Interviewer: What is the target, and where does the binder sit?

Designer: It is a nucleotide pyrophosphohydrolase from Streptomycetaceae. Two helices of an 85-residue minibinder cover a glycine-rich, hydrophobic helical surface flanked by charged residues. All structures and binding outcomes here are computed, not measured.

Interviewer: The target sequence is: MTEHPTTSRSRAGTQSPVREGSTSDWATMQASAIMVRQLYDQLNQQRLRRSWDLGDFALGFVGDVGDLAKLLMAHQGQRTDLVVDEEKIVHELSDCLFSLIVIAHETGIPLGDRFTADMTALSTRVRDMLATGNSDPDTHTRPGVEKPDPAPDTST

The starting binder, our first parent sequence, is: MDEEKIEAVFDFLYHIIGAMPDLVEFNKAAGGDPDAMISFLRDVASLMKSRARKHLGDDGLEDEIAEANRLIDEAYERLVAEVRS

This is the structural model for those sequences.
């Protein structure tokens, strides 16, 4: 019996941002990934006489990222020895996502909710960086002057 | 059987090793820090050795573990050379 999250993760809370155009949500994608993970576990029990643990999934994810990097370089025209199409990219992206969903499941992390919170926090931080980077903290902004000669960095 | 396990473990290791040159090439094309990439490759090599020992060690397959470690070390050295080239 694998560890499946039996408690439904409530999305009722402070906000429910709706992203239209998709029938897939986190719960549906997670259920699909866990089903595939269970099938792979049956194979692993037959072949290895043991289950994959977190370290195995982590290593598998490293492999998935390598596979994706190859296709992305080809997609950007940086590899002419490889023909790439959308379906190949979809497969490699799905492998990466599968690995992340399984890792989250194995560690008990409710990643669907945690990712949204992390993105909210990141948005706030990046907005703050943009505000700070757009204005010198206590100095007058000189209009339109860019430094064409960076060699003499004179000021603090 | 031991043969089936050995094949499954080495197939997995070869897959990971085969994917690492793609990451090195991506890092170089993106202007990535070579020292950071070498540190990452070292961590991946260490993880691969840990997984090989975990899967093969329960059955006393010490010769196979030694072969896996040698394969991983050789791959690591080639990849580091590629990062530095």
């Amino acid at each position: 019996m694998t560890e499946h999250p039996t408690t439904s993760r409530s999305r009722a809370g402070t906000q429910s941002p709706v992203r239209e155009g998709s029938t897939s949500d986190w719960a549906t994608m997670q259920a699909s990934a866990i089903m595939v993970r269970q099938l792979y576990d049956q194979l692993n029990q037959q072949r290895l006489r043991r289950s994959w643990d977190l370290g195995d999934f982590a290593l598998g994810f490293v492999g998935d990222v390598g596979d994706l990097a190859k296709l992305l370089m080809a997609h950007q025209g940086q590899r002419t020895d490889l023909v790439v199409d959308e379906e190949k990219i979809v497969h490699e992206l799905s492998d990466c996502l599968f690995s992340l969903i399984v890792i989250a499941h194995e560690t008990g992390i409710p990643l669907g909710d945690r990712f949204t919170a992390d993105m909210t926090a990141l948005s706030t931080r990046v907005r703050d960086m943009l505000a700070t980077g757009n204005s010198d903290p206590d100095t007058h902004t000189r209009p339109g002057v860019e430094k064409p000669d960076p060699a003499p960095d004179t000021s603090t | 059987m031991d043969e089936e396990k050995i094949e499954a473990v080495f197939d997995f290791l070869y897959h990971i090793i085969g994917a690492m040159p793609d990451l090195v090439e991506f890092n170089k094309a993106a202007g990535g820090d070579p020292d950071a990439m070498i540190s990452f490759l070292r961590d991946v090599a260490s993880l691969m050795k840990s997984r090989a020992r975990k899967h093969l060690g329960d059955d006393g397959l010490e010769d196979e573990i030694a072969e896996a470690n040698r394969l991983i070390d050789e791959a690591y050295e080639r990849l580091v050379a590629e990062v530095r080239s």

What do the binder replacements Leu23Phe and Asp59Ser do?

Designer: Leu23 rests on target Val65 and Gly66, and Asp59 pairs with target Arg49. Predicted affinity is lower. Phenylalanine keeps only Val65, while Arg49 loses its salt bridges to binder positions 59 and 2, a plausible cause.

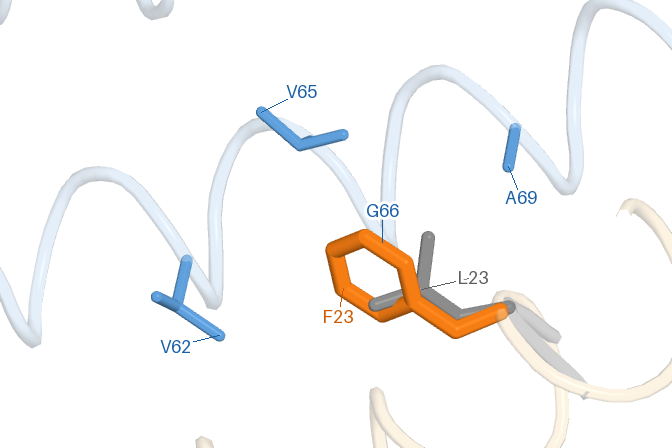
Leu23Phe, with the old side chain gray and the new orange, beside target Val62, Val65, Gly66 and Ala69 in blue. Only one of the repeated predictions is pictured each time, with dashes for its possible hydrogen bonds; a bond that most other predictions lack is treated as absent in the text.

Interviewer: What about His15Thr, Leu47Phe and Lys54Trp?

Designer: His15 hydrogen-bonds to target Asp67, Leu47 touches target Ala58 and Leu59, and Lys54 meets target Arg50 and Asp53. This variant has lower predicted affinity. Its placement is uncertain, so lost polar contacts and added bulk are only possible explanations.

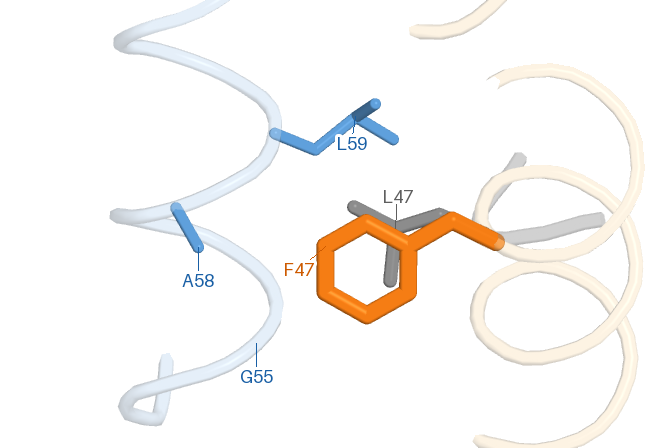
Leu47Phe near target Gly55, Ala58 and Leu59.

Interviewer: And Glu4Val, Leu23Phe and Lys54Arg?

Designer: Glu4 and Lys54 form salt bridges with target Arg47 and Asp53, respectively, and Leu23 covers target Val65 and Gly66. Predicted affinity is about the same, so the parent sequence stays. Valine loses its bridge and phenylalanine loses Gly66, but arginine adds bonds to target Asp56 and the Ser51 backbone, perhaps compensating.

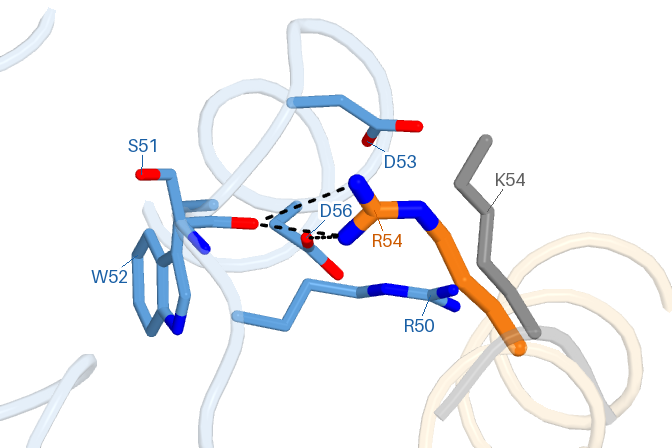
Lys54Arg near target Arg50, Ser51, Asp53 and Asp56.

Interviewer: How do Phe12Ile, Glu25Arg and Phe26Tyr fare?

Designer: Phe12 lies against target Trp52, Leu59 and Gly60, Glu25 against target Met73 and Arg79, and Phe26 against target Ala69 and Met73. Predicted affinity comes out lower. Isoleucine only grazes its patch, and the other two keep just Met73. Lost aromatic packing may contribute.

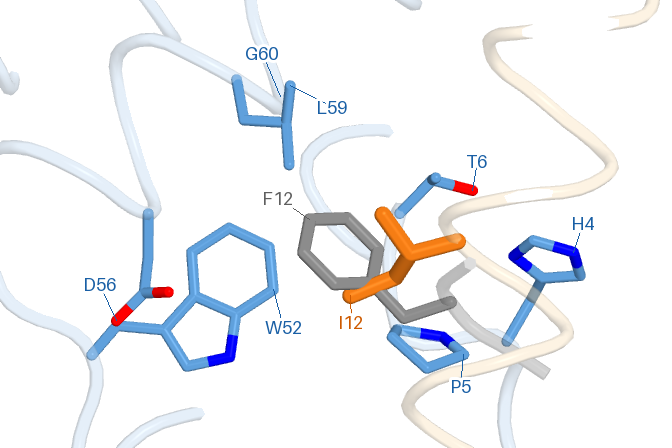
Phe12Ile near target Trp52, Asp56, Leu59 and Gly60.

Interviewer: What happens with Ala8Tyr and Arg51Asn?

Designer: Ala8 hardly reaches target Leu48, while Arg51 pairs with target Asp53 and touches Gly55, Asp56 and Leu59. Predicted affinity is essentially unchanged, and neither is kept. Tyrosine reaches target Asn44, Arg47 and Leu48; asparagine hydrogen-bonds to Asp56 but gives up Asp53. Gains and losses may cancel.

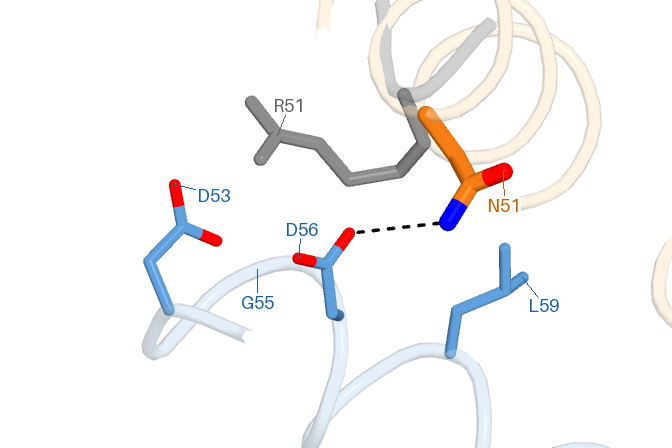
Arg51Asn near target Asp53, Gly55, Asp56 and Leu59.

Interviewer: And Ala19Gly with Glu25Pro?

Designer: Ala19 sits on target Gly66, and Glu25 meets target Met73 and Arg79. The pair lowers predicted affinity. Both new residues make only faint contact, and both tend to destabilize helices, which could add to the cost.

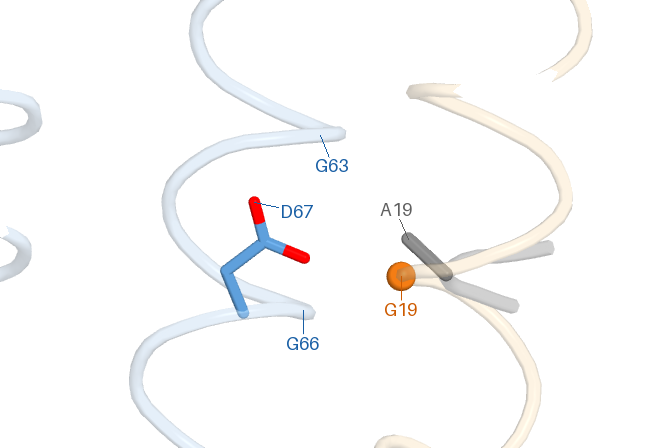
Ala19Gly near target Gly63, Gly66 and Asp67.

Interviewer: What about Lys5Gly, Met48Val and Arg51Lys?

Designer: Lys5 hydrogen-bonds to the target's Leu48 backbone, Met48 touches target Leu59, and Arg51 pairs with target Asp53. Predicted affinity is far lower. No reliable arrangement emerges, though shortening these side chains together might loosen both helices' hold.

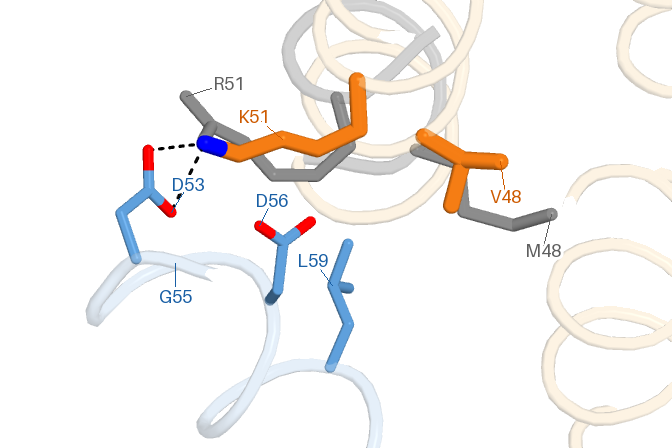
Arg51Lys and Met48Val near target Asp53, Gly55, Asp56 and Leu59.

Interviewer: How about Ala8Val, Glu25Met and Phe26Ala?

Designer: Ala8 grazes target Leu48. Glu25 and Phe26 share target Met73 and also meet Arg79 and Ala69, respectively. Predicted affinity is higher, and this becomes the parent sequence. Valine nestles against target Arg47 and Leu48, methionine keeps Met73 without the salt bridge, and alanine makes little contact. Valine's packing may outweigh the losses, but no replacement is isolated.

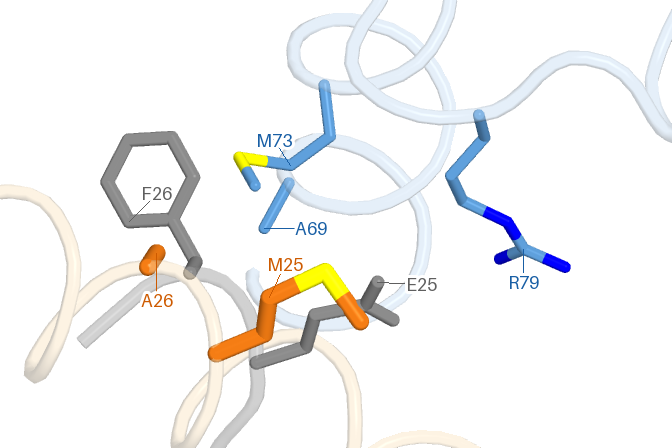
Phe26Ala and Glu25Met near target Ala69, Met73 and Arg79.

Interviewer: From that parent sequence, what do Leu23Ile and Val44Ala do?

Designer: Leu23 covers target Val65 and Gly66, and Val44 touches target Val62. They give lower predicted affinity. Isoleucine preserves leucine's contacts, whereas alanine loses Val62, suggesting a gap in the hydrophobic packing.

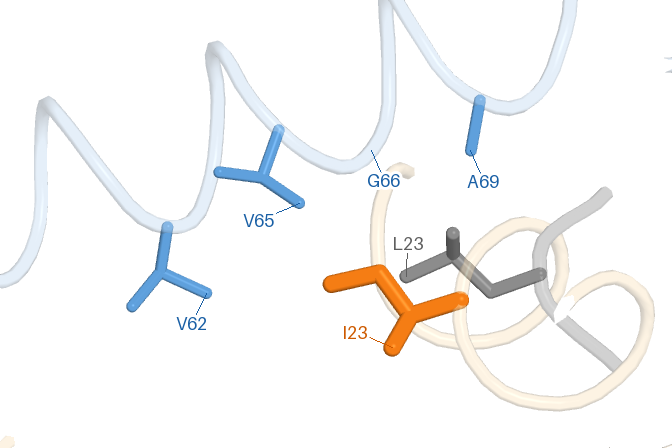
Leu23Ile near target Val62, Val65, Gly66 and Ala69.

Interviewer: And Ala19Met, Ala26Gly and Asp59Asn?

Designer: Ala19 now lies on target Gly63 and Gly66, Ala26 brushes target Met73, and Asp59 pairs with target Arg49. Here predicted affinity is lower. Methionine reaches target Val62 as binder Met20 loses it, and positions 26 and 59 have no lasting partners. Crowding or the missing salt bridge could be responsible.

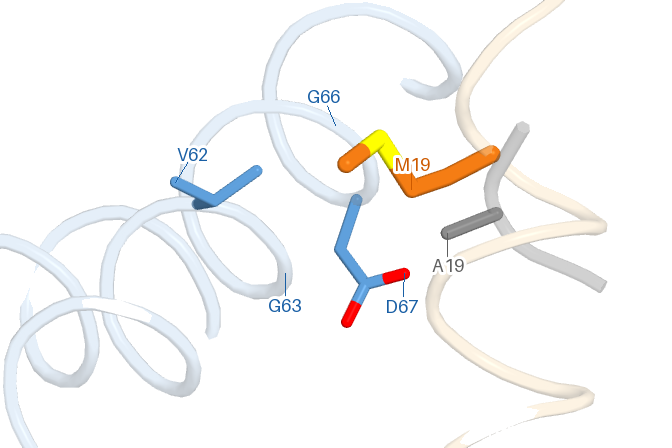
Ala19Met near target Val62, Gly63, Gly66 and Asp67.

Interviewer: What follows from Ala19Gly, Val44Ala and Met48His?

Designer: The original residues touch the target's Gly63 and Gly66, its Val62 and its Leu59, respectively. Predicted affinity ends up much lower. The binder cannot be placed reliably, so thinned hydrophobic packing is only a guess at the cause.

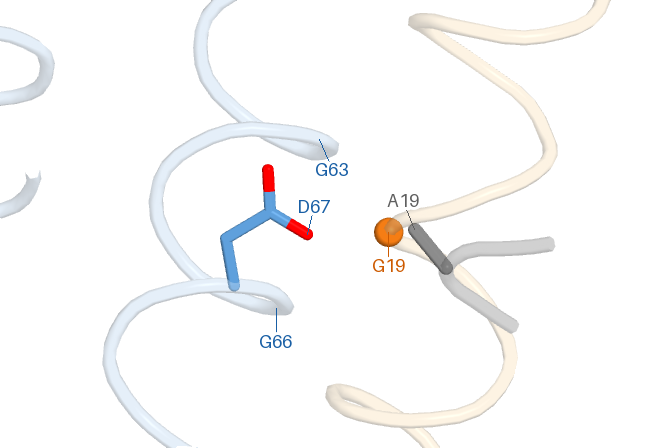
Ala19Gly beside target Gly63, Gly66 and Asp67.

Interviewer: And Ala19Ser with Leu47Phe?

Designer: Ala19 covers those same glycines, and Leu47 touches target Leu59. The result is lower predicted affinity. Serine keeps only Gly66, while phenylalanine adds target Gly55 and Ala58. The hydroxyl or the ring may suit this close fit poorly, despite the added contacts.

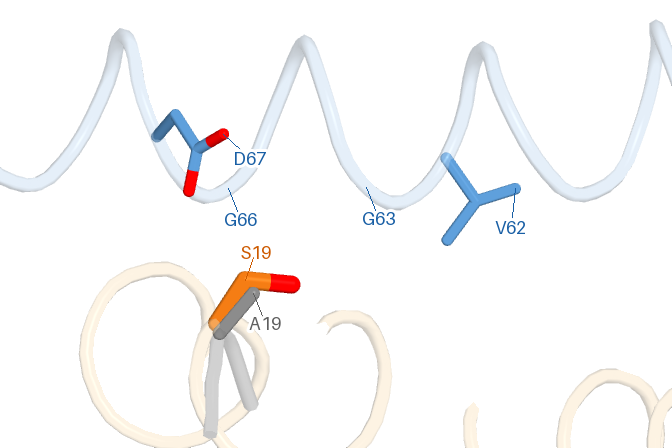
Ala19Ser near target Val62, Gly63, Gly66 and Asp67.

Interviewer: How do Lys5Trp, Ile16Phe and Leu23Thr fare?

Designer: Lys5 holds target Leu48, Ile16 meets target Leu59, and Leu23 covers target Val65 and Gly66. This variant's predicted affinity is far lower. Without a trustworthy structure of the complex, contacts cannot explain why.

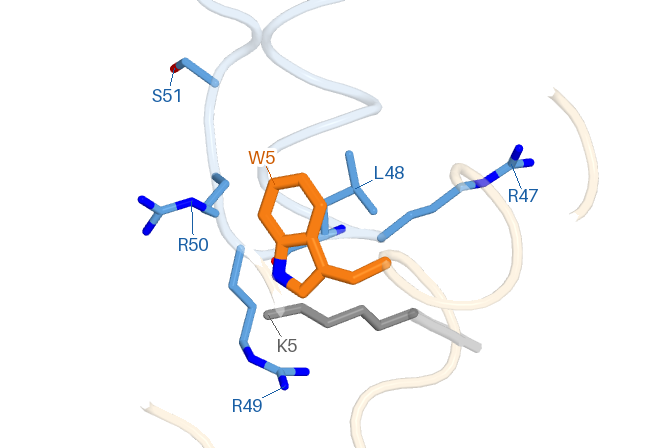
Lys5Trp, overlaid on the parent sequence's pose, near target Arg47, Leu48, Arg49, Arg50 and Ser51.

Interviewer: What about Glu4Lys and Met25Tyr?

Designer: Glu4 pairs with target Arg47, and Met25 touches target Met73. Predicted affinity holds roughly steady, and the parent sequence stays. Both new side chains touch the same partners, although the salt bridge disappears, suggesting tolerant edge positions.

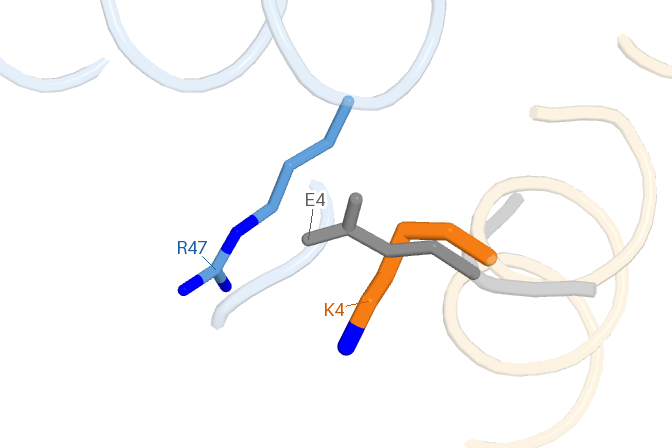
Glu4Lys near target Arg47.

Interviewer: And Ala19Thr, Ala26Trp and His55Arg?

Designer: Ala19 sits on target Gly63 and Gly66, Ala26 brushes target Met73, and His55 touches target Arg50 and hydrogen-bonds to Asp56. Predicted affinity is much lower. Tryptophan gains contact with target Ala69, Leu72 and Met73, and arginine forms a salt bridge with Asp56 but leaves Arg50. Threonine loses Gly63, and its branched side chain may fit badly there, though the contacts alone do not explain so large a drop.

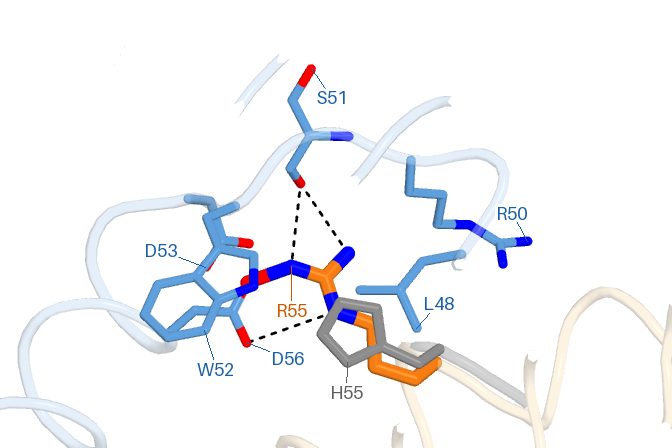
His55Arg near target Arg50, Trp52, Asp53 and Asp56.

Interviewer: What happens with Asp22Asn and Arg51Gln?

Designer: Asp22 touches target Ala69 and Lys70 and pairs with Arg79, while Arg51 now forms salt bridges with target Asp53 and Asp56. Predicted affinity is far higher, and both are kept. Hydrogen bonds to the same partners replace those bridges. Asparagine rests on target Gly66 and Lys70, and glutamine retains target Gly55 and Leu59. Neutral amides may cost less to bury than charges, but their separate contributions are unknown.

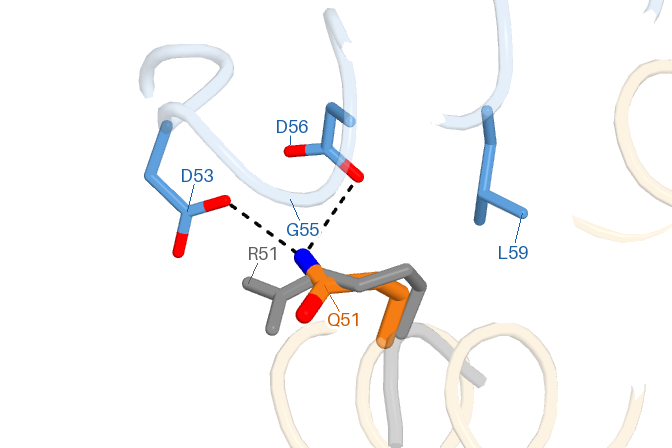
Arg51Gln near target Asp53, Gly55, Asp56 and Leu59.

Interviewer: Which design is best overall?

Designer: The one carrying Ala8Val, Asp22Asn, Glu25Met, Phe26Ala and Arg51Gln, with predicted affinity far higher than at the start. Its sequence is: MDEEKIEVVFDFLYHIIGAMPNLVMANKAAGGDPDAMISFLRDVASLMKSQARKHLGDDGLEDEIAEANRLIDEAYERLVAEVRS

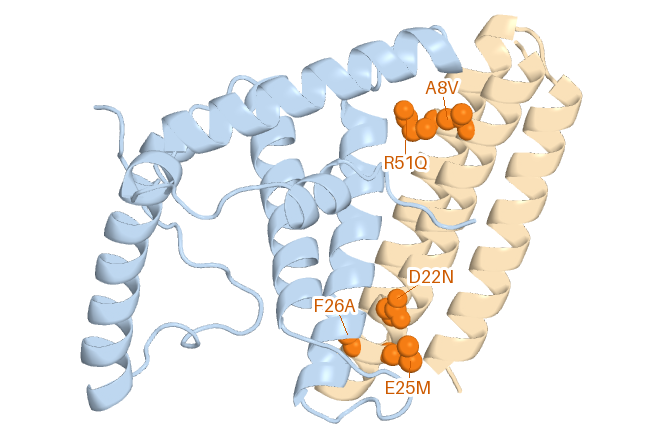
The final complex, with the target pale blue, the binder pale orange and side chains that differ from the start as orange spheres.

Interviewer: What does this target want from a binder?

Designer: The predictions favor a snug hydrophobic center. Binder Phe12 covers target Trp52, Leu59 and Gly60. Binder Ile16, Leu47 and Met48 surround target Leu59, binder Phe40 and Val44 meet target Val62, and binder Leu23 covers target Val65. Alanine seems the best fit at binder position 19, where target glycines allow a close approach: every variant changing it has lower predicted affinity, though always alongside other replacements.

Around that center, the predictions favor neutral hydrogen-bonding side chains at binder positions 22 and 51, with His15 and His55 retained opposite target Asp67 and Asp56. At the ends, they favor binder Lys5 and Val8 against target Leu48, and binder Met25 with a small Ala26 near target Met73. They disfavor combinations that shrink or crowd the central side chains or put glycine or proline in the contacting helices. Extra contacts or salt bridges alone do not ensure higher predicted affinity.